# Fitting a minibinder to a charged and nonpolar site on an NPCBM/NEW2 protein

Arginines and exposed nonpolar side chains share this site on the NPCBM/NEW2 domain-containing protein from Peterkaempfera. A binder had to cover the greasy surface without stranding charged groups away from water or a partner. The starting point was a 75-residue minibinder that met the site mainly through its β-strands. No experiment stands behind the structures or binding outcomes described here; all are predictions.

Target sequence: MDHWLDELSYGGLGAGDVPTVRGSESGWFWQHRGLSVGGTRYARGVTVRAPSTVTIDLNRACSSFDAMAGLDDMARRHGRVVFSVLGGDGRTLWSSEPVDGGDAAVPVHVSLAGQQTIRLVVQPAHDRWHAADVADWADARLGCEG

Starting binder sequence: MYRYIDDDGYIIELWYTSDGRVKARVENVKLIQPEPEVEIDDDGEVIVLAEYLDENGRRQIGVYIFPFSEMEEVD

Predicted structure:
């Protein structure tokens, strides 16, 4: 059963960053409806500003995490980040190559067998241009039992 | 101080602090953070990141990018 990240609750005690769930209505001077990465629109997901760590406690058996990761097209050609998924012990379960603004989204598929906590990490791949490092975990969901 | 008025009439202003850092404000926006983040890249593009409340009161994030050469000095 899919548990979508845009429907989870965030911000509890000891939680990581709270991601943004993008609204269906446009903002007043950047008119994006939902998420857009590399020219492809995605109906759902969450947006973060790097550096970001989103912590998800798995309160049930989850077997998989799936997403399309990339810099949001609002940043145009700007920004450069690395996406990763860490397990509860801090080991890297999956990591991308550096991703530039304008790149097509990177498919993410991660086995979560045995994990009780995961962390979704986005780090700047350059240390001077943080203002454009706005990234999406698009179509992000957990495959869990019931 | 420098001013940019976009096609929708929103106003972005930039200034430099005494220590040389660039600062920005955006008029007619309900910002969540005290001031937006701003950078000017080597190609002369101004990059403004703002966290704001949309018309439905929901938290949103946006990046606005425009050439510094389109700004008008208003001192």
């Amino acid at each position: 059963m899919d548990h979508w990240l845009d429907e989870l609750s965030y911000g509890g005690l000891g939680a990581g960053d709270v991601p943004t769930v993008r609204g269906s209505e446009s903002g007043w001077f950047w008119q994006h409806r939902g998420l857009s990465v590399g020219g492809t629109r995605y109906a759902r997901g969450v947006t973060v500003r790097a550096p970001s760590t989103v912590t998800i406690d798995l309160n049930r058996a989850c077997s998989s995490f799936d997403a399309m990761a990339g810099l949001d097209d609002m940043a145009r050609r700007h920004g450069r980040v690395v996406f990763s998924v860490l397990g509860g012990d801090g080991r890297t379960l999956w990591s991308s190559e550096p991703v530039d603004g304008g790149d097509a989204a990177v498919p993410v598929h991660v086995s979560l067998a045995g994990q009780q906590t995961i962390r979704l990490v986005v780090q700047p791949a350059h240390d001077r241009w943080h203002a454009a490092d706005v990234a999406d975990w698009a179509d992000a969901r957990l495959g869990c039992e019931g | 101080m420098y001013r940019y008025i976009d096609d929708d009439g929103y106003i972005i202003e930039l200034w430099y602090t005494s220590d040389g850092r660039v600062k920005a404000r955006v008029e007619n926006v309900k910002l969540i953070q005290p001031e937006p983040e701003v950078e000017i890249d080597d190609d002369g593009e101004v990059i403004v990141l703002a966290e704001y409340l949309d018309e439905n009161g929901r938290r949103q994030i946006g990046v606005y990018i425009f050439p510094f050469s389109e700004m008008e000095e208003v001192d």

Each trial mutated the working design, the best binder up to that point, and was compared with it. Residues belong to the binder unless identified as the target's.

## Trial 1: Y10F, D43Y, A50V, G62I

It seemed that these mutations left predicted affinity where it was. F10 kept target F29 but lost target W28, and I62 also settled against that phenylalanine. Y43 gave up the salt bridge to target R77, while E51 gained one to target R49, perhaps in compensation. The starting binder remained the working design.

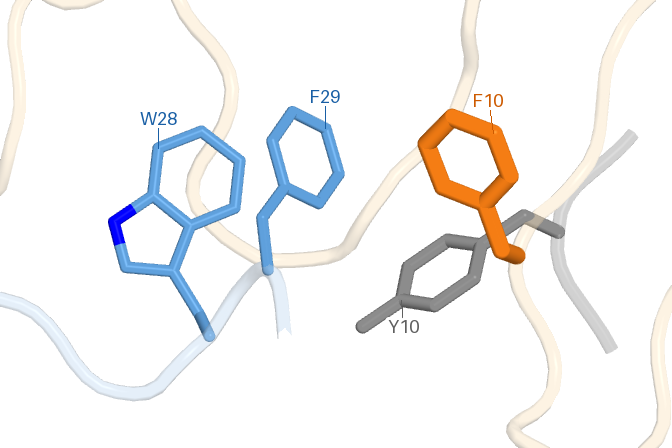
Y10F beside target W28 and F29, with the old side chain gray, the new one orange and target residues blue. These views use one predicted model apiece and draw its polar contacts as dashes; the text goes by what most predictions agree on, which may be fewer bonds.

## Trial 2: D43E, Y52D

Following D43E and Y52D, the modelled complex was about equally stable, and neither was kept. The longer acid in the loop still paired with target R77. On strand 5, D52 retained target W28 but lost target G27 and W30, suggesting that the tyrosine ring was dispensable.

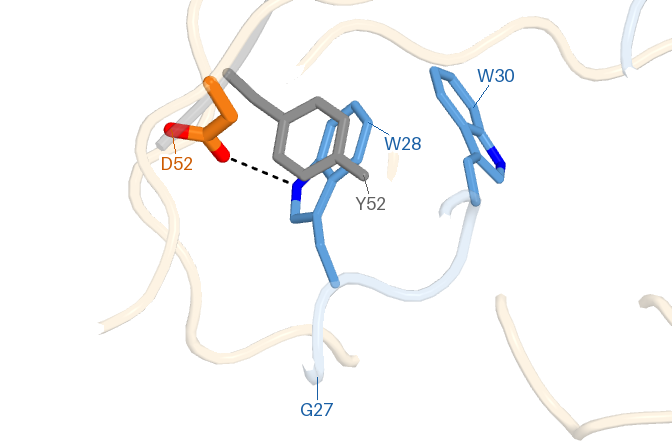
Y52D with target G27, W28 and W30.

## Trial 3: Y10T, V29L

The prediction for Y10T with V29L was a probable wash, and the pair was set aside. On strand 2, the small threonine surrendered the tyrosine's packing against target W28 and F29. Loop residue 29 moved from that tryptophan to the phenylalanine, possibly replacing some of the lost cover.

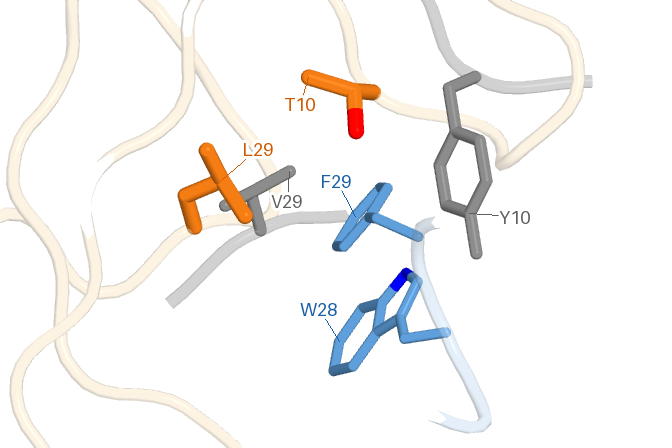
Y10T and V29L near target W28 and F29.

## Trial 4: E37L, E45Y, I61A, I65V

Applied together, these mutations were predicted to be severely detrimental to binding and were rejected. They removed the acids paired with target R49 and R77, and shortened the strand 6 isoleucines that covered target T20, T47 and V134 and target A75, R76 and H78. The variant could not be placed reliably, so the damage could not be apportioned.

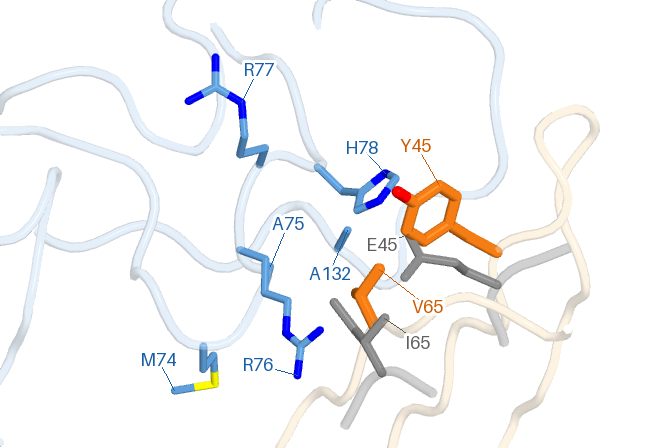
I65V and E45Y with target A75, R76, R77 and H78.

## Trial 5: N28H, E37M, E55L, I61T

This set appeared to leave predicted affinity lower and was dropped. No dependable binding arrangement emerged. Loop residues N28 and E55 had only grazed the target, so likelier causes were the loss of E37's salt bridge to target R49 and the smaller, more polar replacement for I61.

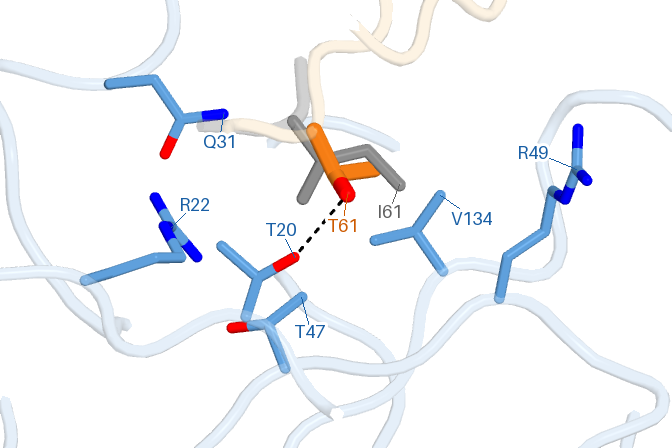
I61T with target T20, T47, R49 and V134.

## Trial 6: D41L, D43E

After D41L and D43E, computed stability was about the same, and the working design stood. Both positions lost their salt bridges to target R77, while L41 lay against target H78 and W129 and E51 paired with target R49. The old charge pairs were apparently replaceable.

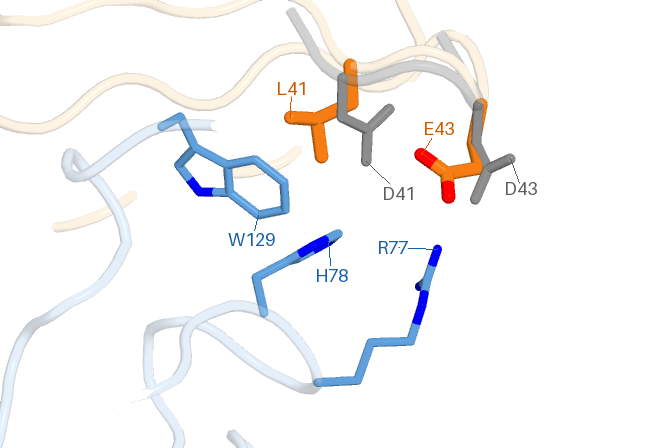
D41L and D43E beside target R77, H78 and W129.

## Trial 7: V29M, V63Y, Y64E, I65Y

For modelled binding, these mutations amounted to a probable draw and were not retained. The binder shifted, with Y63 against target H32 and M74 and Y65 hydrogen-bonded to the backbone of target D73 and M74. These gains may have offset the salt bridges lost by E37 and E45. Strand 6 could evidently accommodate some larger side chains.

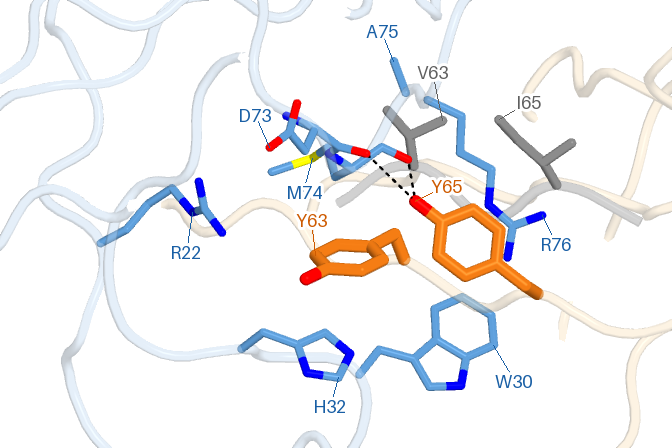
V63Y and I65Y with target H32, D73, M74 and R76.

## Trial 8: D8F, V26I

In this binder, D8F and V26I were predicted to be neutral for binding, and neither went forward. F8 only skimmed target G27, so its ring probably buried little surface. On strand 3, I26 held target W28 but let go of target F29.

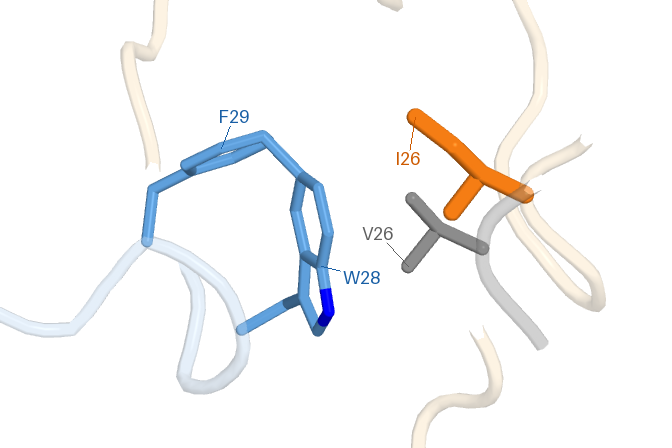
V26I beside target W28 and F29.

## Trial 9: Y10R, I61L, G62A, Y64Q

Expected affinity seemed unmoved by these mutations, leaving the working design unchanged. L61 exchanged packing on target T20, T47 and V134 for a hydrogen bond from its backbone to target Q31. R10 bonded to the backbone of target G27, and Q64 to target W30. The new polar contacts may have balanced the lost packing.

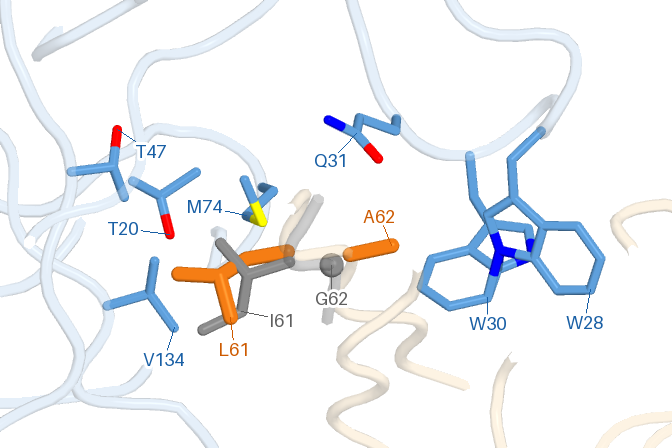
I61L and G62A with target T20, W28, Q31, T47 and V134.

## Trial 10: Y10T, G62E

Following Y10T and G62E, the modelled complex was more stable, and this variant became the working design. E62 reached from strand 6 to form a salt bridge with target R33, which glycine could not offer. The binder shifted, shedding packing on target W28 and F29, while E51 paired with target R49. Charge pairing plausibly outweighed the aromatic contacts, although G62E was not tested alone.

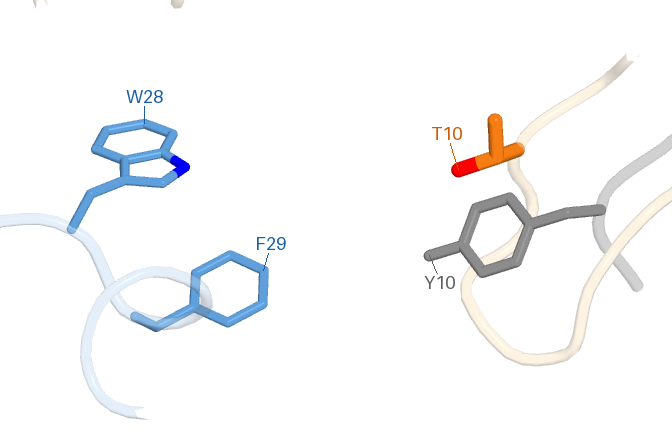
Y10T with target W28 and F29.

## Trial 11: D42H, L49N, D54N, V63A

The computed verdict on this group was a probable large impairment, and it was discarded. Neither aspartate had a lasting target contact, whereas L49 had covered target R49, A131 and V134, and V63 target M74 and V134. Thinning both nonpolar contacts at once may have been too costly, but no trustworthy placement was available to confirm it.

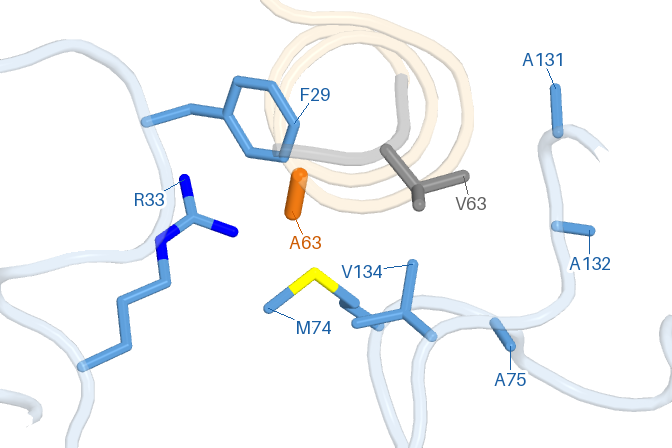
V63A with target M74, A75 and V134.

## Trial 12: E39D, E62P

Applied to the working design, E39D and E62P were predicted to be detrimental to binding and were not adopted. On strand 4, D39 kept target W129 but lost target A131. P62 forfeited the salt bridge to target R33, and proline, lacking an amide hydrogen, may also have disturbed strand 6.

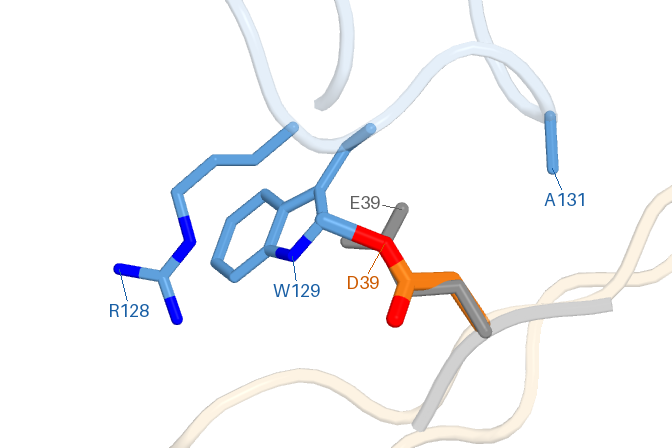
E39D near target R128, W129 and A131.

## Trial 13: D42Q, L49W, V63F, I65W

It seemed that these mutations left predicted affinity far lower, and they were rejected. Aromatic rings replaced the aliphatic side chains facing target A131, V134, M74 and H78, and no reliable complex resulted. Since tyrosines had been tolerated at 63 and 65, the tryptophans or the combined bulk were more plausible causes than aromatic character itself.

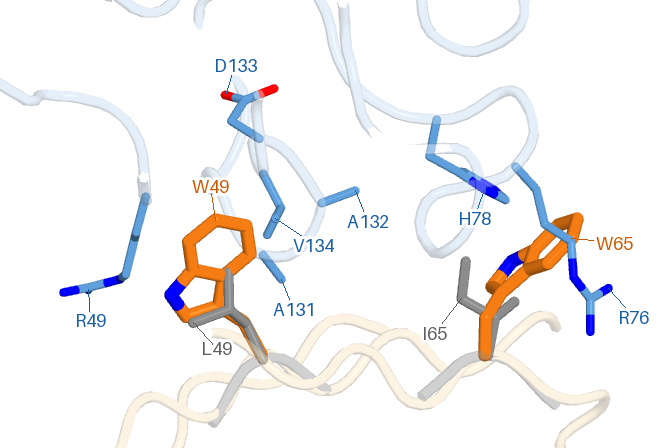
I65W and L49W laid onto the earlier design's pose, with target R49, R76, H78, A131 and V134.

## Trial 14: Q33E, E37I, E39D, Y64F

With these mutations, the computed complex was more stable, and all entered the working design. On strand 4, I37 gave up the salt bridge to target R49 but packed against target R49, W129 and A131, and P34 joined it on the arginine. An arginine's methylenes and flat head can suit nonpolar neighbours, which may explain the gain. D39 made only glancing contact, and E33 and F64 none that persisted, but no mutation was isolated.

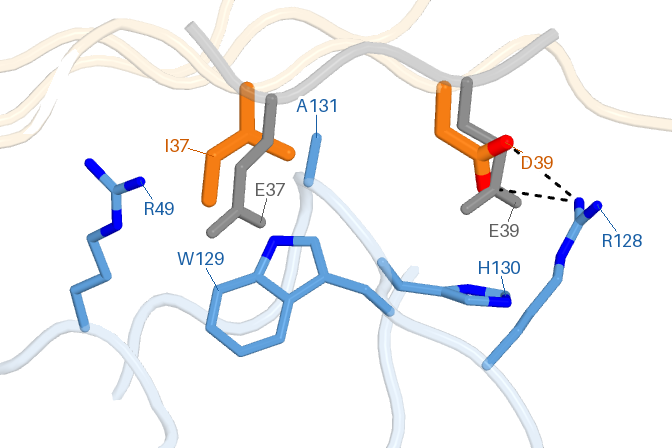
E39D and E37I with target R49, W129, H130 and A131.

## Trial 15: V29L, L49N, A50V, E51K

The prediction for this set was a probable improvement, and it was carried forward. On strand 5, N49 hydrogen-bonded to target R49 and the backbone of target A131, which leucine's side chain could not do. K51 lost its predecessor's salt bridge and lay against target R49 despite their like charges, while E33 paired with that arginine as the binder shifted. L49N had also been part of the large loss in trial 11, so its context apparently mattered.

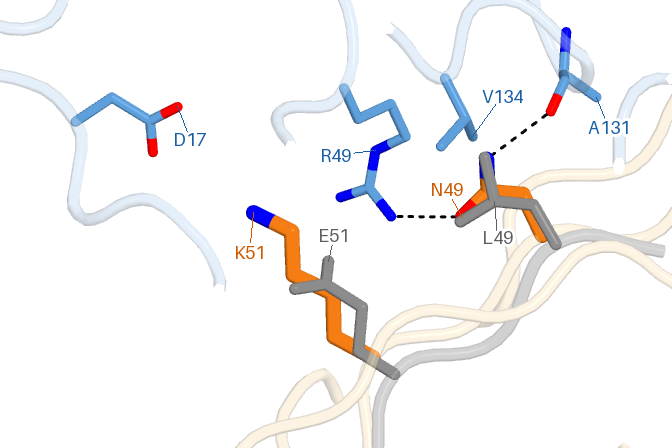
L49N and E51K with target D17, R49, A131 and V134.

## Trial 16: D39H, I40F, N49I, I61P

Together, these mutations were predicted to be strongly detrimental to binding and were dropped. The hydrogen bonds from D39 and N49 to the target backbone disappeared, as did the one from I40's backbone to target W129. The binder moved, and P61 left target T20, T47, R49 and V134 for target M74. Lost polar anchoring and a strand distorted by proline could both have contributed.

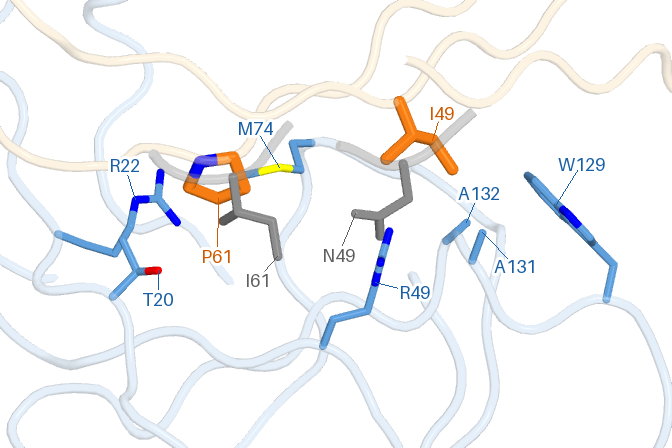
I61P and N49I with target T20, R49, M74, W129 and A131.

## Trial 17: I40T, E45R

I40T with E45R appeared to leave computed affinity lower, so the working design stood. T40 lost the backbone hydrogen bond to target W129. R45, like the glutamate before it, scarcely reached target H78, although reversing its charge may have been unfavourable near an arginine-rich surface.

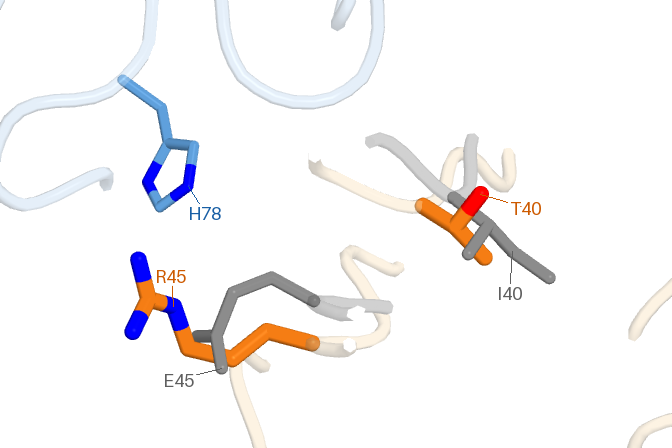
I40T and E45R with target H78.

## Trial 18: E33A, D42E, E45D, Q60I

Following these mutations, the modelled complex was far less stable, and none was kept. Loop positions 33 and 42 lost their salt bridges to target R49 and R128 respectively, and I61 slipped off target T20 as the binder moved. D45 paired with target R77 and I60 covered target W30 and Q31, but these gains apparently fell short.

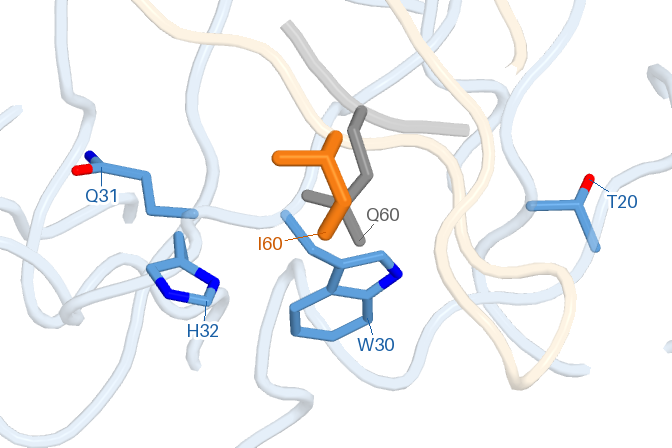
Q60I with target T20, W30, Q31 and H32.

## The resulting design and what the target wants

The best design came from trial 15 and was predicted to bind far better than the start, with a confidently modelled interface. It carried Y10T, V29L, Q33E, E37I, E39D, L49N, A50V, E51K, G62E and Y64F.

Final binder sequence: MYRYIDDDGTIIELWYTSDGRVKARVENLKLIEPEPIVDIDDDGEVIVNVKYLDENGRRQIEVFIFPFSEMEEVD

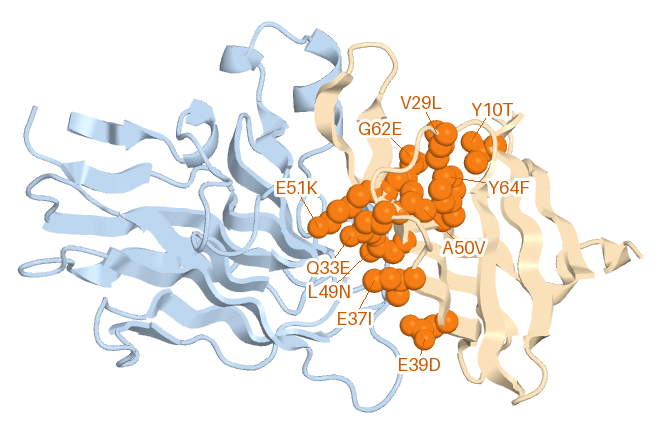
The whole final complex, with the target pale blue, the binder pale orange and side chains that differ from the start as orange spheres.

The predictions favoured surrounding target R49 with mixed chemistry: an acid at binder position 33, an aliphatic side chain at 37 and a hydrogen-bonding amide at 49. Along the target loop from R128 to A132, they favoured D39 and N49 bonding to the backbone, I40 offering its own backbone to target W129, D42 pairing with target R128, and I47 providing nonpolar cover. The acid at 62 arrived with a gain, although its salt bridge was not among the final contacts.

On strand 6, the models favoured medium-sized aliphatic residues: I61 over target T20, T47 and V134, V63 over target M74, and I65 against target A75, R76 and H78. Leucine at 61 and tyrosines at 63 and 65 were tolerated without benefit, and contacts with target W28, F29 and R77 were expendable.

Because mutations always came in groups, the cautions are inferences. The predictions argued against shrinking position 61, putting proline in strand 6, crowding 49, 63 and 65 with large rings together, and stripping away the polar contacts to target R49 and the loop around target W129.